An arginine on a loop stood out at the edge of the mostly helical binding site on corrinoid adenosyltransferase from the PVC group, here the target of a 64-residue minibinder.

Target sequence: MNDHGITSLTGGESLDKSAPIICAVGSMDELNAALGLLRAILPAGPDAEQVAEWQRQTLRIGAELATGRAQLPAEAVAALDRQLVEREAALPPPDGFVLPGNNETTARAHWARVMCRRAERTVVAVRATHPERVFPATLAWLNRLSSCLFALARAYEPQ

Starting binder sequence: DDDDEEIKESEEILLDIIQHSAKNKSLPKSMLEFAFNVLKEDVEEEGGESPEFEEEALEALAKI

Modelled complex:
Amino acid sequence: MNDHGITSLTGGESLDKSAPIICAVGSMDELNAALGLLRAILPAGPDAEQVAEWQRQTLRIGAELATGRAQLPAEAVAALDRQLVEREAALPPPDGFVLPGNNETTARAHWARVMCRRAERTVVAVRATHPERVFPATLAWLNRLSSCLFALARAYEPQ
Amino acid sequence: DDDDEEIKESEEILLDIIQHSAKNKSLPKSMLEFAFNVLKEDVEEEGGESPEFEEEALEALAKI
């Protein structure tokens, strides 16, 4: 029997098919907000613009999950790969201990990073129930974004 | 045959998401409007129409 109709034995059965998708769309919204917290304290410039671009991609991924239609640009993963290489090349070698929370920028970058990893887990859950709604580029993008956020946090650590 | 049922399922799921956001949790209105237009254009390019879905989705979007 198709479960598209409403049947209530314990409540909530009418949302069974949509629930992983609603959760994942919500997690993209949470990630976008965490990126917004980070962007709000970044100085105007290339880092703030790059975070804004990441925020736009989280909205596209949300729409992709909600529609089942690919929305992430074809070059989105390659753009993150280039950004990661560039950021890592600019990092100094580790030479000291930095306490978590020493500055607001690194704290917010790490917060966005873990929200990104949380969002990735919710998208994996969607793939388990609706594999047609999860494109490989989306998971690759989320994985790479968490690496970019880690590199950004390192770049803002005090010397 | 499978294409028509996939479209209906996509519309049902998107409507659920929009109605959920209008009622219980707020998701970004601009993202949901974008998603609505993606499905609407997809149906129109196939030569079809979904007037009940469109009316219900637009009513729910107006509440966000």

The structures and effects described are computational: a prediction, not an assay, decided each outcome.

Initially, the binder's first helix lay against target Ile21, Ile22 and Ala66. Its second helix ran from target Leu59 past Ala63 to that arginine, Arg69. All substitutions were made in the binder.

## Mutant 1

In p.Ile17Trp/p.Leu39Asp, the replaced isoleucine had nestled against target Ile21, Ile22 and Ala66, while the leucine had grazed target Thr67 and Arg69. With both introduced, the design became a far weaker predicted binder, with no reliable placement. Tryptophan may have crowded the nonpolar patch, or aspartate destabilized the second helix.

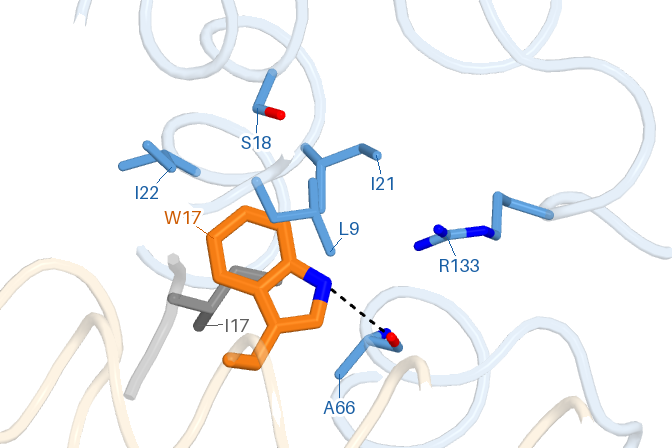
p.Ile17Trp near target Ile21, Ile22 and Ala66, with the old side chain gray, the new orange and target residues blue. These views use one predicted model apiece and draw its polar contacts as dashes; some don't hold up in repeat predictions, and the text doesn't count them.

## Mutant 2

The p.Lys23Glu substitution reversed a first-helix charge that had no lasting target contact. Applied to the starting design, it was predicted to be binding-neutral. Glutamate also found no partner, suggesting that charge mattered little here.

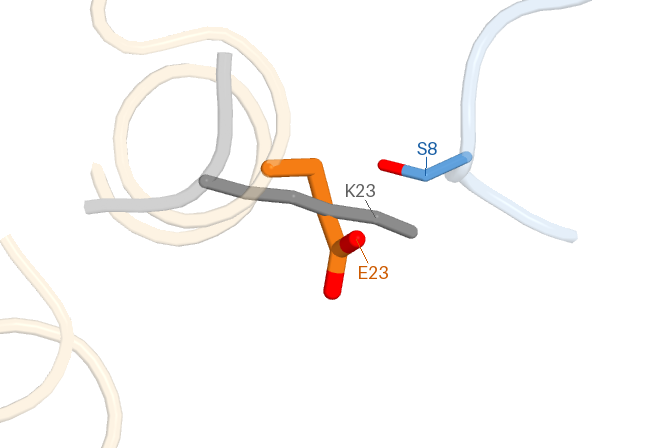
p.Lys23Glu with target Ser8.

## Mutant 3

In p.Leu14Glu, a first-helix leucine resting on target Ala66 became acidic. By the model's reckoning, this mutant bound far more weakly than the starting design. No dependable complex emerged, plausibly because an alanine methyl group cannot compensate for burying a charge.

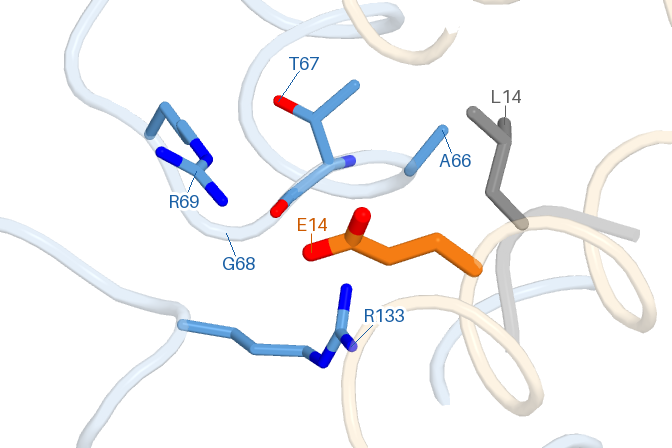
p.Leu14Glu near target Ala66 and Thr67.

## Mutant 4

The p.Glu12Pro/p.Ile13Glu/p.Leu39Val/p.Asp42Gly mutant altered both contacting helices. Binder Glu12 had brushed target His4, and Ile13 had leaned on target Ile21 and Arg133. Binder Leu39 had skimmed target Thr67 and Arg69, and Asp42 had formed a salt bridge with the latter. The mutant was predicted to bind far worse and could not be placed with confidence. Proline and glycine both tend to destabilize helices, but no single cause was isolated.

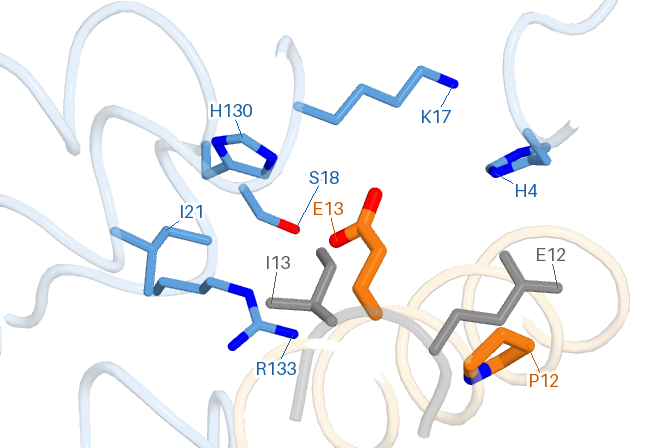
p.Ile13Glu/p.Glu12Pro overlaid on the earlier pose, near target His4, Ile21 and Arg133.

## Mutant 5

The p.Ser21Ala substitution removed a first-helix hydroxyl with no persistent target contact. When it was introduced, predicted binding was greatly weakened and the binder's position became uncertain. The contacts did not explain this.

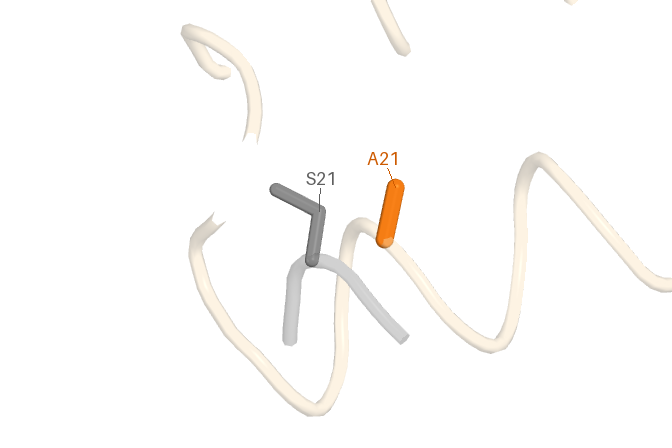
p.Ser21Ala overlaid on the earlier pose, with no target residue close enough to draw.

## Mutant 6

In p.Pro28Arg, a loop proline lying against target Asp29 was replaced. The design became a far weaker predicted binder, without a trustworthy pose. Although arginine could in principle pair with aspartate, proline's rigidity may have been needed to shape the connection between the helices.

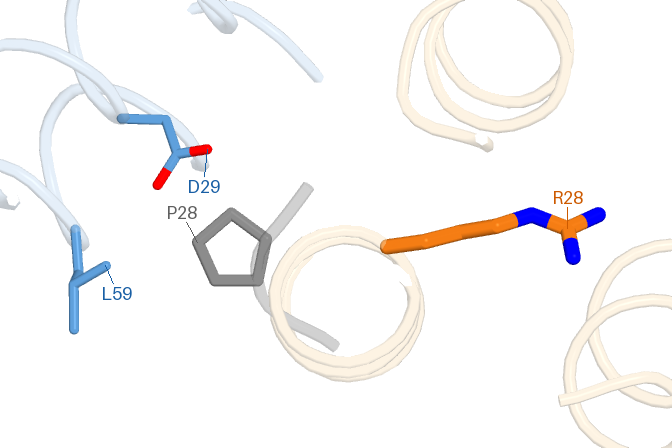
p.Pro28Arg overlaid on the earlier pose, near target Asp29 and Leu59.

## Mutant 7

The p.Met31Gln substitution replaced a second-helix methionine that touched target Leu59. Applied to the starting design, it favored predicted binding, and the mutant became the best design so far. Glutamine lay against target Val25 and Gly62 and hydrogen-bonded to the Leu59 backbone. Its amide probably supplied an anchor that methionine, despite its similar length, could not. Binder Asp16 and His20 also gained contacts with target Ser14 and Leu15, respectively.

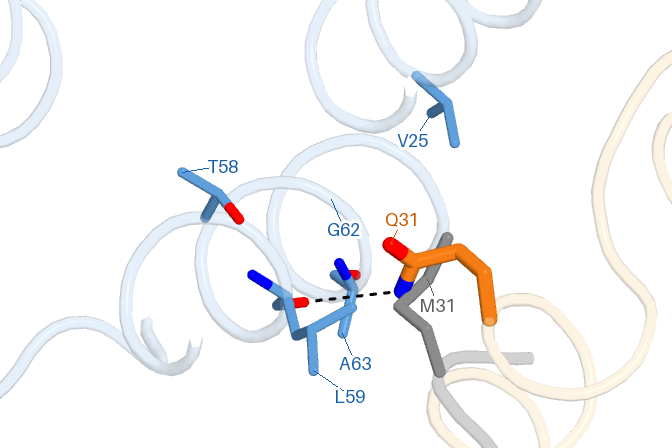
p.Met31Gln among target Val25, Leu59 and Gly62.

## Mutant 8

Next came p.Leu14Asn/p.Asp16Tyr/p.Pro28Glu/p.Asp42Glu. Binder Leu14 had lightly touched target Ala66 and Thr67, and Asp16 had hydrogen-bonded to target Ser14 and Ser18. Binder Pro28 had met target Asp29, and Asp42 had paired with target Arg69. The model judged this mutant far weaker than the best design so far and gave no reliable arrangement. Losing Leu14 or Pro28 had each been damaging earlier, so either might have sufficed.

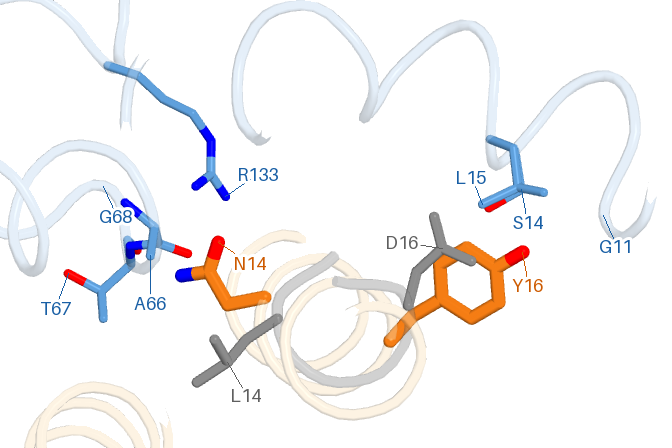
p.Asp16Tyr/p.Leu14Asn overlaid on the earlier pose, near target Ser14, Leu15, Ala66 and Thr67.

## Mutant 9

In p.Asp2Glu/p.Asp16Lys, the first aspartate had lacked a regular partner, while the second had hydrogen-bonded to target Ser14 and Ser18. The mutant was predicted to bind worse. Binder Glu2 stayed uninvolved, Lys16 only grazed target Ser18, and His20 lost target Leu15. A short carboxylate probably suited the serine hydroxyls better than a long amine.

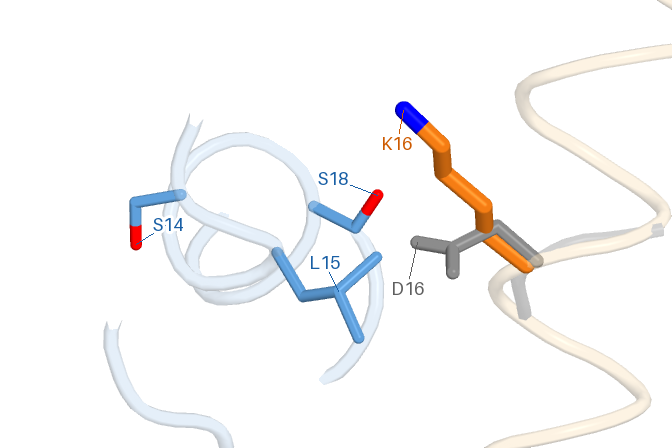
p.Asp16Lys near target Ser14, Leu15 and Ser18.

## Mutant 10

Of the residues replaced in p.Asp1Ser/p.Asp42Ser/p.Val43Thr/p.Glu49Ile, only Asp42 had consistently engaged the target, through its salt bridge to Arg69. With these substitutions, predicted binding improved, and all four were carried forward.

Binder Ser42 hydrogen-bonded to target Arg69, including through the backbone, while Thr43 brushed it and Ser1 and Ile49 stayed clear. Binder Ser10 gained a hydrogen bond to target Arg133, although Ile17 slipped from target Ile21 and Ile22. A compact serine may have fitted the target loop better, but its contribution was not isolated.

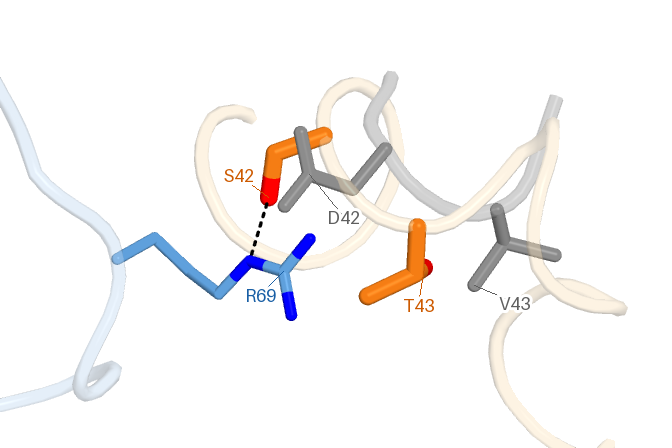
p.Asp42Ser/p.Val43Thr beside target Arg69.

## Mutant 11

The p.Asp3Val substitution removed an N-terminal charge with no regular target contact. The resulting binder was predicted to be neither tighter nor weaker and was not retained. Valine likewise stayed off the target, which probably explained the indifference.

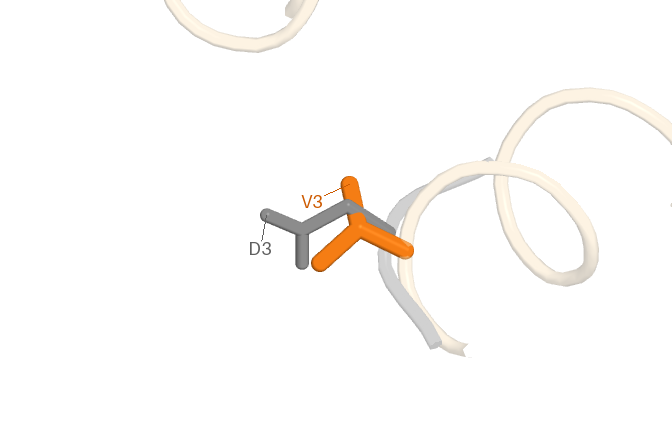
p.Asp3Val, with no target residue close enough to draw.

## Mutant 12

In p.Ile13Asn/p.Phe34Trp, the isoleucine had contacted target Lys17, Ile21 and Arg133, and the phenylalanine had covered target Ala63. Applied to the best design so far, the pair disfavored predicted binding. The pose shifted: binder Asn13 hydrogen-bonded to target Arg133 and the Thr67 backbone, and Trp34 to the target Leu59 backbone. Binder Ile17 regained target Ile21 but left Ala66, and Ser10 lost its hydrogen bond. The new bonds apparently did not repay the disturbed fit.

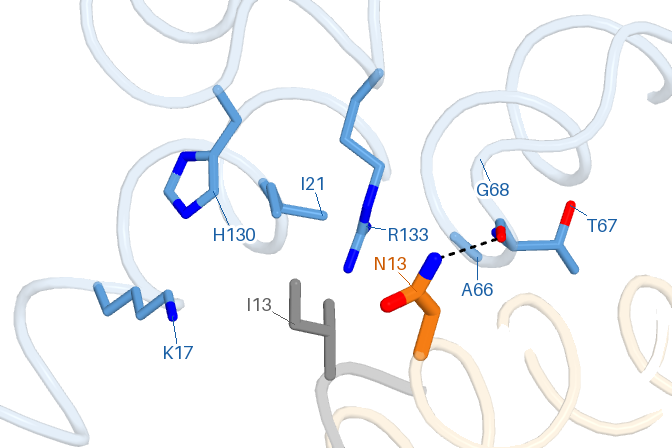
p.Ile13Asn near target Ile21, Thr67 and Arg133.

## Mutant 13

The p.Ser42Met substitution replaced the serine hydrogen-bonded to target Arg69. By the model's reckoning, this mutant was far weaker than the best design so far. Methionine still touched the arginine, but the hydrogen bonds vanished, as did binder Leu39's contact with it. Nonpolar bulk seemed a poor replacement for close polar pairing.

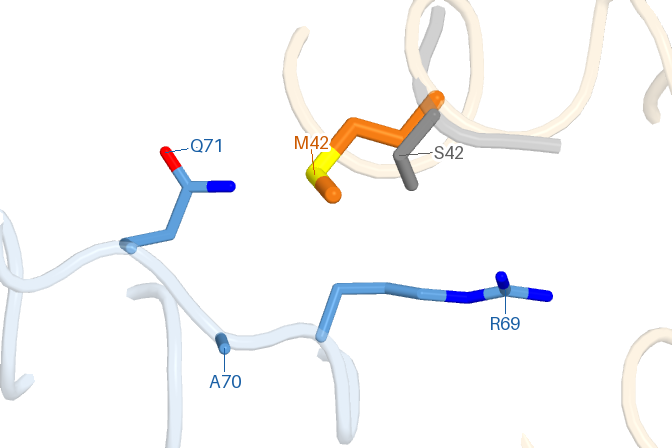
p.Ser42Met beside target Arg69, Ala70 and Gln71.

## Mutant 14

In p.Phe34Asn/p.Glu46Trp, the phenylalanine had rested on target Ala63, and the loop glutamate had formed a salt bridge with target Arg69. The mutant was predicted to bind worse. Both replacements merely skimmed those partners, so lost nonpolar coverage, lost charge pairing or both could have been responsible.

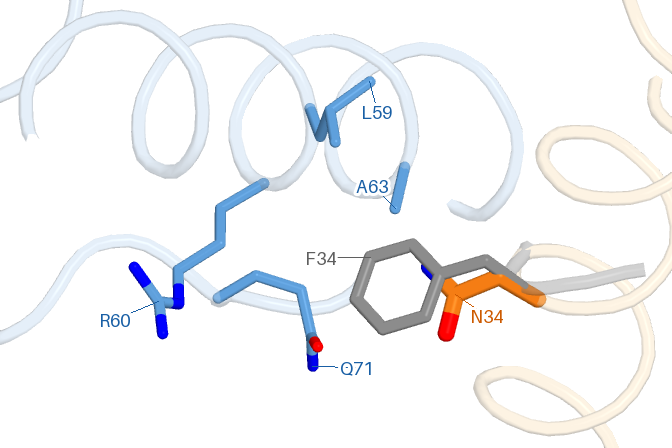
p.Phe34Asn near target Leu59, Arg60 and Ala63.

## Mutant 15

In p.Asp16Asn/p.His20Leu, the aspartate had hydrogen-bonded to target Ser18, and the histidine had lain against target Ile22. When both were replaced, predicted binding weakened. Binder Asn16 touched target Leu15 without retaining the hydrogen bond, and Leu20 scarcely reached Ile22. Either loss may have outweighed a contact gained between binder Phe34 and target Arg60.

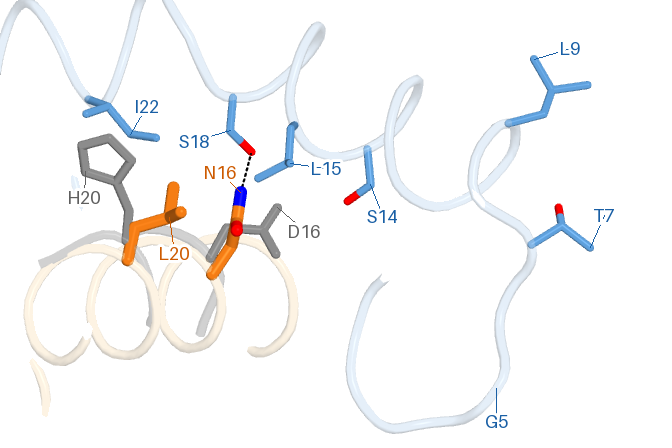
p.Asp16Asn/p.His20Leu near target Leu15, Ser18 and Ile22.

## Mutant 16

The p.Asn37Glu/p.Glu56Lys mutant altered residues in the second and third helices, neither in sustained target contact. The design became a tighter predicted binder, and both substitutions were kept. Neither new side chain engaged the target, so the contacts offered no direct explanation. Elsewhere, binder Glu9 gained a salt bridge to target Lys17, and binder Leu14 and Ile17 settled against target Ala66 and Ile21, respectively, while Asp16 left target Ser18. An indirect effect on the helical bundle was possible.

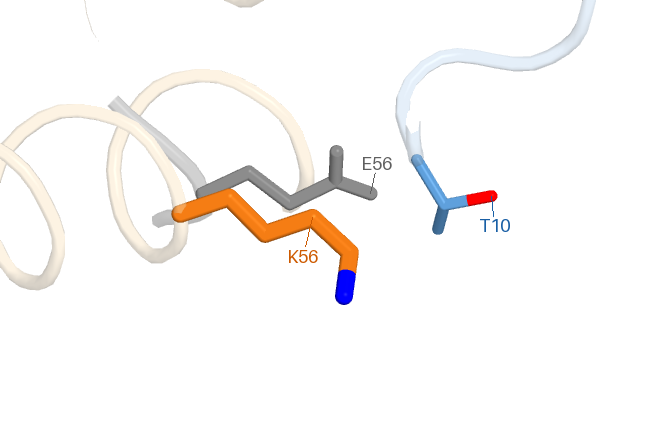
p.Glu56Lys with target Thr10.

## The final design

Mutant 16 was the overall best, with a confidently modelled interface and far better predicted binding than the start. It carried p.Asp1Ser/p.Met31Gln/p.Asn37Glu/p.Asp42Ser/p.Val43Thr/p.Glu49Ile/p.Glu56Lys.

Final binder sequence: SDDDEEIKESEEILLDIIQHSAKNKSLPKSQLEFAFEVLKESTEEEGGISPEFEEKALEALAKI

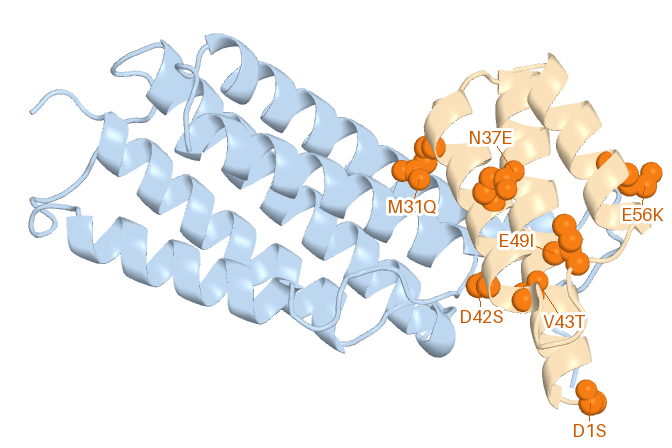
The final complex, with the target pale blue, the binder pale orange and side chains differing from the start as orange spheres.

The predictions favored a nonpolar center, with aliphatic binder Ile13, Leu14 and Ile17 over target Ile21, Ile22 and Ala66, and aromatic binder Phe34 over target Leu59, Arg60 and Ala63. Around it they favored specific polar partners: binder Gln31 for the target Leu59 backbone, Asp16 for the target serines, and a small Ser42 and acidic Glu46 for target Arg69. Among these positions, only 14, 31 and 42 were tested singly.

The predictions disfavored a charge at binder position 14, methionine at 42, and loss of Pro28 or, for unclear reasons, Ser21. Mutants with tryptophan in the nonpolar center also fared worse, although always alongside another substitution.